Variants of a nanobody against a bacterial HigA antidote protein

The starting design is a nanobody modelled against a largely helical face of a bacterial HigA family addiction module antidote protein, which it meets with CDR2, CDR3 and a short stretch of framework. Every structure and binding outcome here comes from computation, and none is measured.

Target: MKKLKNVHPGEILKLDFMEPLNVSAYALAKAIHVDQTRIGQLIRGTRSVSADTALRLGKFFNVSAEFWLNIQNRFDLEEERLHKDEYDQIKPIVNT

Starting design: DVQLVESGGGLVQPGGSLRLSCAASGRTFSLQQMGWFRQAPGKEREFIGAIYLDLGIIYYALSEKGRFTISRDNSKNTLYLQMNSLRPEDTAVYYCAAAETRSIFESAYVYWGQGTLVTVSS

Numbering runs sequentially along each chain, not by an antibody scheme. In the binder's CDR2, Tyr52, Ile57 and Tyr59 gather around the target's Phe67, while Leu55 touches target Val7 and makes a backbone hydrogen bond to target Arg74. In the framework, Tyr60 pairs backbone to backbone with target Ser64, and Leu62 rests on target Lys59, Asn62 and Val63. In CDR3, Arg102 forms a salt bridge with the target's Asp16, and Ile104 and Phe105 lie against its Phe17 and Leu21, respectively. Each trial alters the template, meaning the best design so far, and is compared with it.

1. What does G56N do in CDR2? Prediction: The variant ranks about level with the template, which stays as it is. Neither the binder's Gly56 nor the asparagine replacing it keeps a steady contact with the target, so the added amide appears to have no partner.

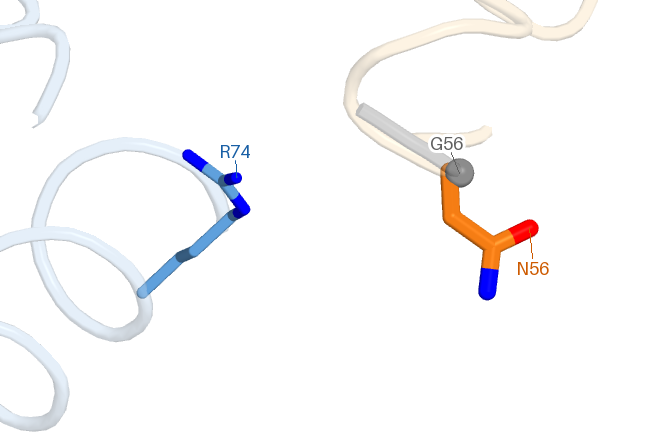
G56N beside target Arg74, with the old residue in gray, the new one in orange and the target's residues in blue. Dashes in these pictures mark polar contacts in a single prediction; only those that persist from model to model count as bonds in the text.

2. How do G56A and F105P fare together? Prediction: The pair is superior by the score and enters the template. Ala56 has no lasting hold on the target, but Pro105 touches target Pro20 as well as Leu21. Nearby, binder Ser103 also reaches Pro20, and Ile104 gains contact with Leu21 and a backbone-to-backbone hydrogen bond with target Asp16. Proline may help seat the loop, though neither change is tested alone.

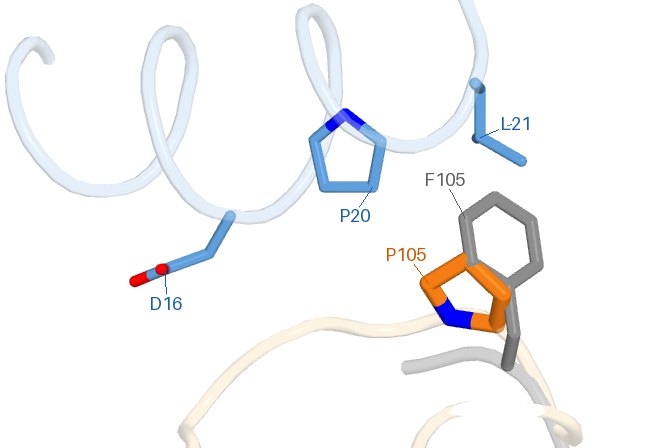
F105P with target Asp16, Pro20 and Leu21.

3. What comes of enlarging a CDR2 ring with Y59W? Prediction: It ranks lower, and Tyr59 stays. Tryptophan lies against the target's Val63 and Phe67 just as tyrosine does, so the contacts do not explain the drop. The larger ring may simply fit less comfortably.

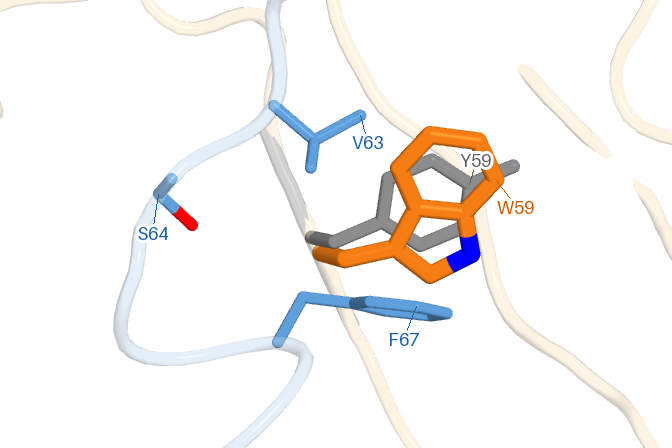
Y59W near target Val63, Ser64 and Phe67.

4. What if CDR3 takes S103T and I104M? Prediction: The result is inferior by the score, and both changes are set aside. In the template, Ser103 touches target Pro20, while Ile104 covers target Phe17 and Leu21 and bonds to the backbone of Asp16. The variant cannot be placed reliably on the target, so its contacts are unknown, and either change could be responsible.

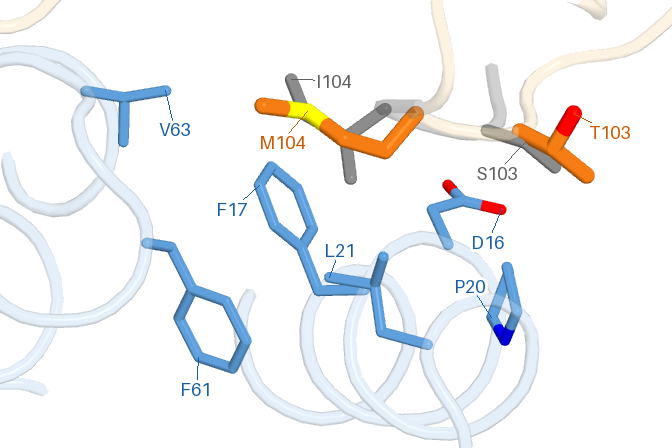
I104M and S103T with target Asp16, Phe17, Pro20, Leu21, Phe61 and Val63.

5. How does the loop respond to I104W with P105W? Prediction: This variant ranks lower and is not kept. Trp105 retains proline's partners, target Pro20 and Leu21. Trp104 touches target Phe17, Phe61 and Val63, but gives up Leu21 and the backbone bond to target Asp16. The bulky rings may push the loop out of position for that bond.

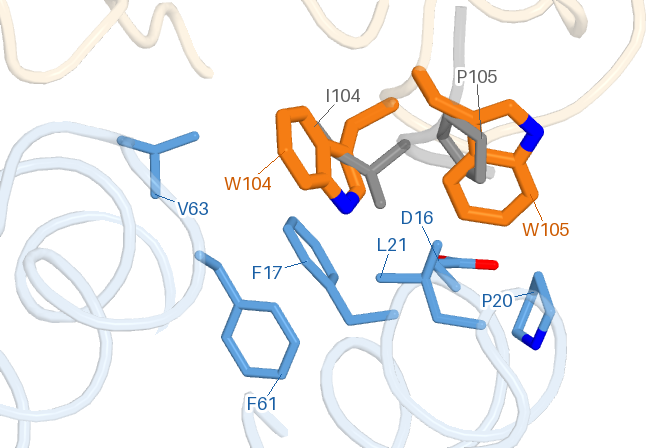
I104W and P105W among target Asp16, Phe17, Pro20, Leu21, Phe61 and Val63.

6. What is the effect of Y52P? Prediction: The design ranks far lower, so the template keeps Tyr52. That tyrosine sits against target Ile12 and Phe67, whereas the proline variant has no dependable placement. Proline removes the aromatic ring and constrains the backbone, and either effect could unsettle CDR2.

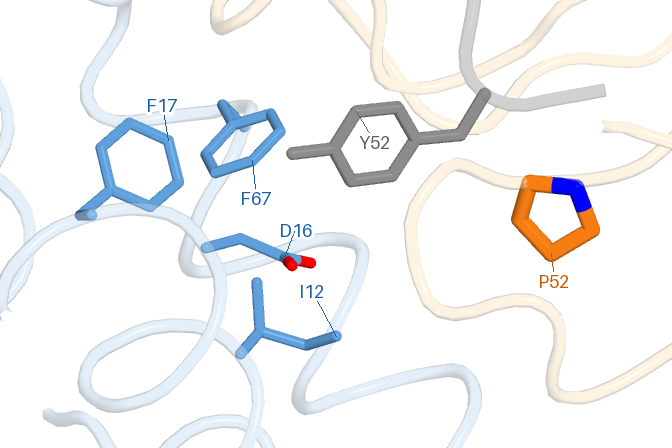
Y52P with target Ile12, Asp16, Phe17 and Phe67.

7. Where does R102Y leave the design? Prediction: It is far inferior by the score, and Arg102 remains. The arginine lies against target Asp16 and pairs with its negative charge, while with tyrosine the nanobody's position becomes uncertain. A large, rigid, neutral side chain may be a poor neighbour for this acidic residue, though size and charge are not separated here.

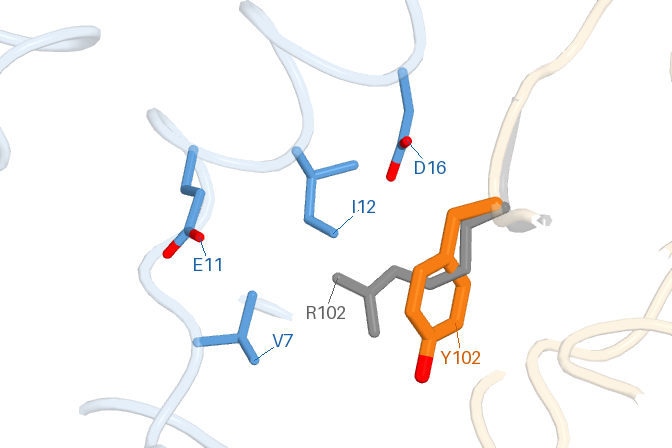
R102Y near target Val7, Glu11, Ile12 and Asp16.

8. What happens with I58P in CDR2? Prediction: The variant ranks higher and becomes the template. Ile58 only grazes target Asn70, and Pro58 only grazes target Phe67, so direct contact does not account for the gain. An effect on how the binder presents the neighbouring Ile57 and Tyr59 is possible.

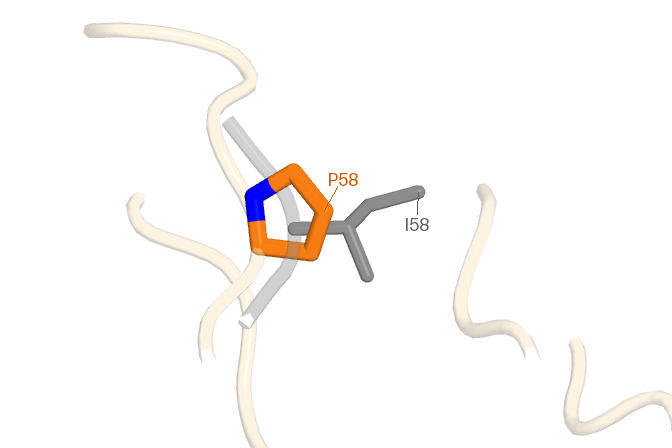
I58P, with no target residue close enough to be drawn.

9. And what happens with I104P in CDR3? Prediction: It ranks far lower, leaving Ile104 in place. Pro104 touches target Asp16 and Phe17, but loses isoleucine's contact with target Leu21 and its backbone hydrogen bond with Asp16. Proline has no backbone NH to donate and a shorter reach, which plausibly explains both losses.

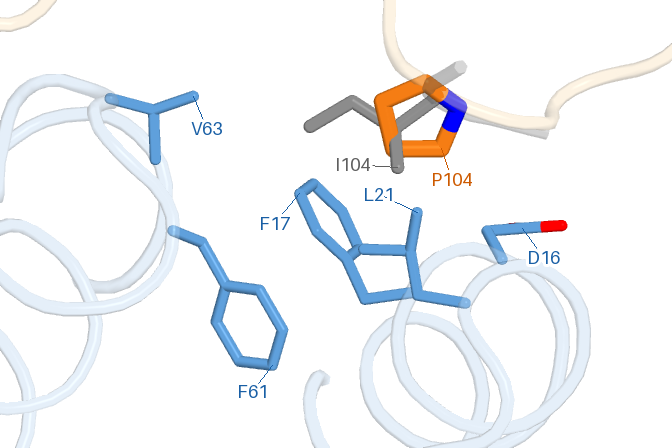
I104P with target Asp16, Phe17, Leu21, Phe61 and Val63.

10. How does the charged change P105D compare? Prediction: By the score it is superior, and Asp105 is carried forward. Aspartate keeps the contact with target Leu21 and drops the one with target Pro20. These contacts offer no explanation, since a carboxylate is no obvious match for leucine, but the loop evidently does not depend on proline here.

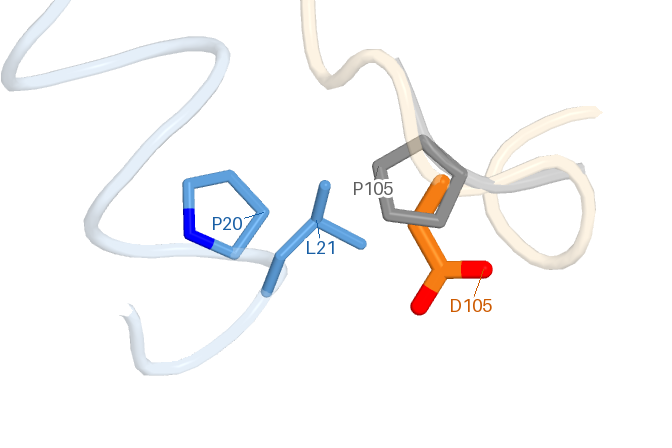
P105D beside target Pro20 and Leu21.

11. With Asp105 next door, what does I104P do? Prediction: Once more it is far inferior by the score, and the template is unchanged. This time Pro104 keeps both target Phe17 and Leu21, yet the backbone bond to target Asp16 is again missing, and binder Asp105 comes off Leu21. The recurring loss of that bond makes it the likelier cause.

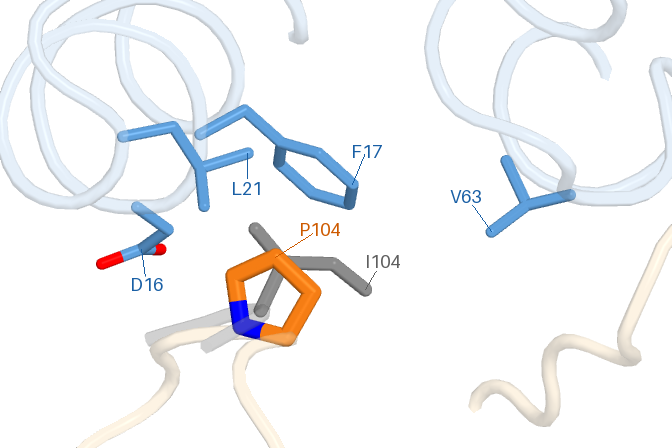
I104P near target Asp16, Phe17, Leu21 and Val63.

12. What follows from putting a charge in CDR2 with L55D? Prediction: The variant ranks far lower, so Leu55 stays. Leucine makes a nonpolar contact with target Val7, and the aspartate version yields no trustworthy arrangement of the complex. Although target Arg74 is nearby, the cost of drawing a carboxylate out of water may outweigh any attraction.

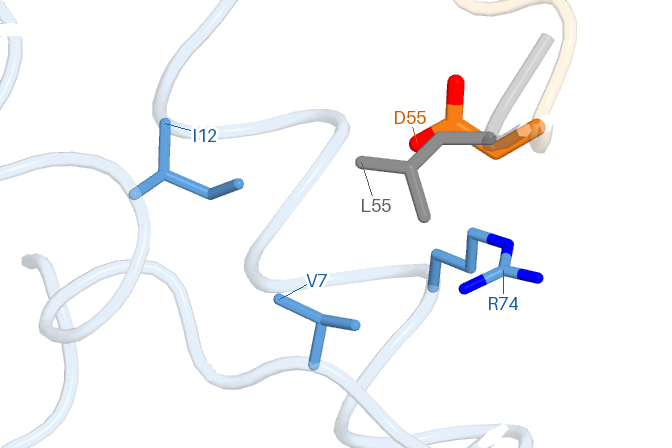
The L55D variant laid onto the template's pose, with target Val7, Ile12 and Arg74.

13. What does removing a hydroxyl with Y52F do? Prediction: Phenylalanine is inferior to tyrosine by the score and is not adopted. The ring still meets target Phe67, but exchanges target Ile12 for Phe17. The hydroxyl may help orient the ring or suit the polar surroundings of target Asp16, although it shows no hydrogen bond to the target in this template.

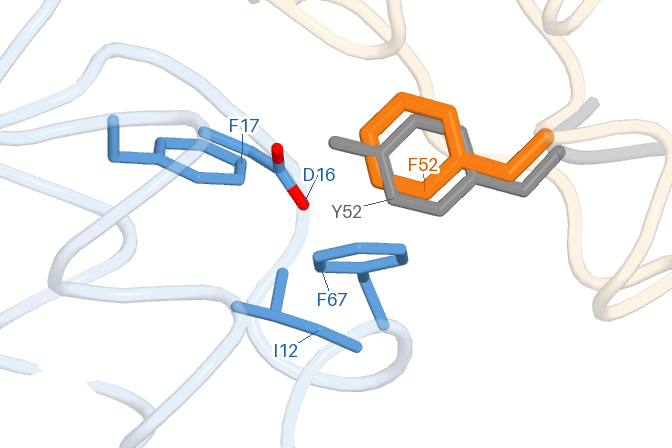
Y52F among target Ile12, Asp16, Phe17 and Phe67.

14. How does D105L fare? Prediction: It ranks higher, and Leu105 joins the template. Where aspartate touches only target Leu21, leucine also covers target Pro20, and elsewhere binder Leu55 settles against target Arg74. Leucine seems well shaped for this nonpolar patch. Nonpolar contact cannot be the whole reason, because proline has the same partners and ranks below aspartate.

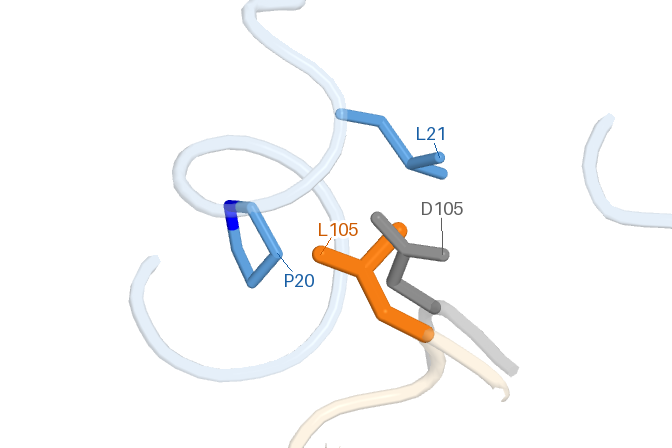
D105L with target Pro20 and Leu21.

15. What results from combining L55F with I104V? Prediction: The ranking is essentially unchanged, and so the template stands. Phe55 keeps leucine's contact with target Arg74 and adds target Val7, Ile12 and Ile71. Val104 preserves the backbone bond to target Asp16 and the contacts with Phe17 and Leu21. Both changes may be neutral, or one may offset the other; either way, wider contact need not lift a design.

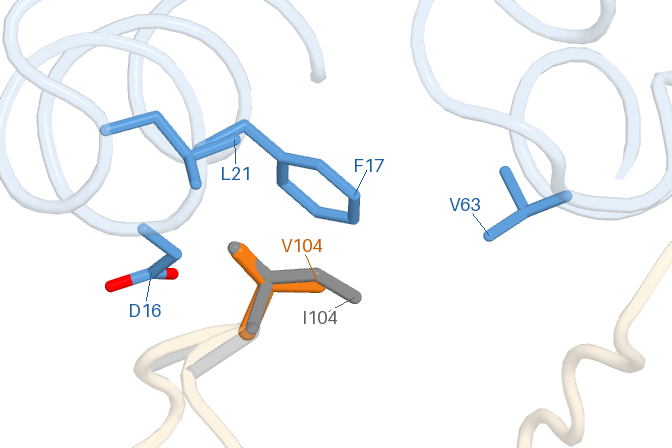
I104V near target Asp16, Phe17, Leu21 and Val63.

16. What about I104P together with Y109F? Prediction: The pair ranks far lower and is discarded. Binder position 109 has no steady target partner with either ring. Pro104 holds only target Phe17, losing Leu21 and the Asp16 bond. Binder Leu55 gains a backbone hydrogen bond to target Arg74, while Tyr60 loses one to target Ser64. The earlier trials of I104P alone suggest that proline is the main cause.

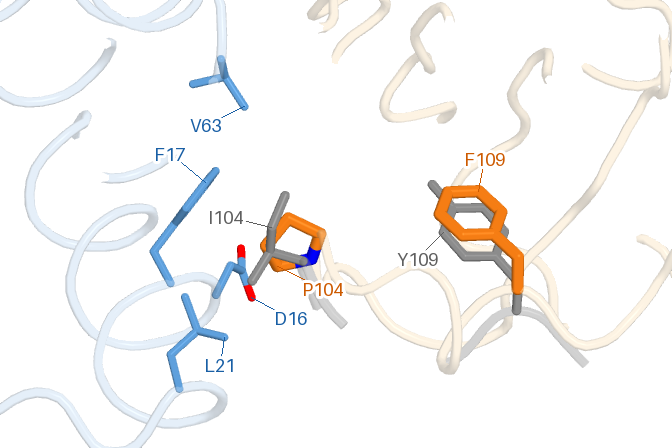
I104P and Y109F with target Asp16, Phe17, Leu21 and Val63.

17. How do P58M and R102H perform as a pair? Prediction: Together they are superior by the score, and both pass into the template. Met58, like proline, just brushes target Phe67. His102 stays against target Asp16 without the salt bridge, and binder Tyr52 now forms a hydrogen bond to that aspartate. Tyr59 also reaches target Phe17, and Ile104 target Phe61. Histidine, smaller than arginine or tyrosine, may allow a closer fit, but the credit cannot be assigned to either change.

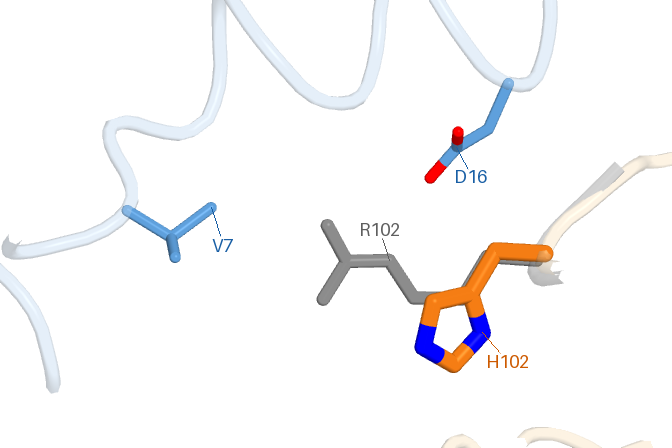
R102H beside target Val7 and Asp16.

18. What is the outcome of L55D with S103L? Prediction: The combination is far inferior by the score, and neither change is kept. In the template, Leu55 lies along target Arg74, and Ser103 only skims target Asp16 and Pro20. The variant's position is too uncertain for its contacts to be read. L55D also ranks far lower alone, so it may be enough to explain this, leaving the role of Leu103 open.

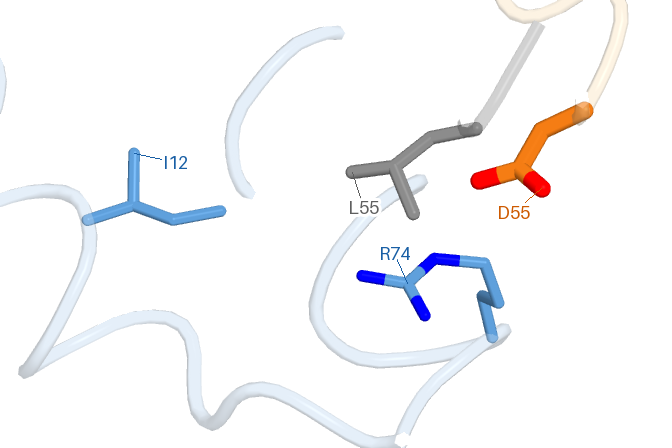
L55D near target Ile12 and Arg74.

The best design overall comes from trial 17. It differs from the start by G56A, I58M, R102H and F105L, ranks far higher, and has a confidently predicted interface.

Final design: DVQLVESGGGLVQPGGSLRLSCAASGRTFSLQQMGWFRQAPGKEREFIGAIYLDLAIMYYALSEKGRFTISRDNSKNTLYLQMNSLRPEDTAVYYCAAAETHSILESAYVYWGQGTLVTVSS

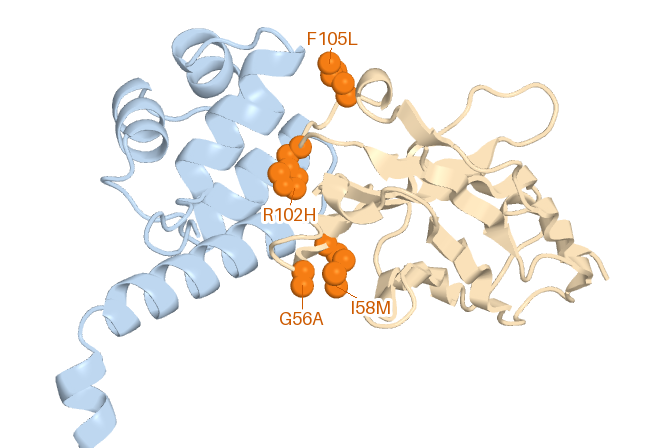
The whole final complex, with the target in pale blue, the binder in pale orange and the side chains that differ from the start as orange spheres.

What does this target want from a binder? The predictions favor aromatic and aliphatic side chains around the target's Phe67. Binder Tyr52 supplies a ring there and a hydroxyl for target Asp16, Ile57 extends to target Asn70, Ile71 and Arg74, and Tyr59 also covers target Phe17 and Val63. Binder position 55 does best with a nonpolar residue such as leucine. In the framework, Tyr60 bonds to target Ser64 and Leu62 rests on target Lys59, Asn62 and Val63, though these, like Ile57, are never varied.

In CDR3, the predictions favor isoleucine at 104, or possibly valine, with its side chain on target Phe17 and Leu21 and its backbone bonded to target Asp16. Leucine is preferred at 105, over target Pro20 and Leu21, although that position accepts varied chemistry. Histidine serves at 102 alongside Met58, so a salt bridge appears dispensable.

The changes most harmful to predicted binding are proline at binder positions 52 or 104, aspartate at 55 and tyrosine at 102. Phenylalanine at 52, tryptophan at 59, paired tryptophans at 104 and 105, and Thr103 with Met104 are also disfavored.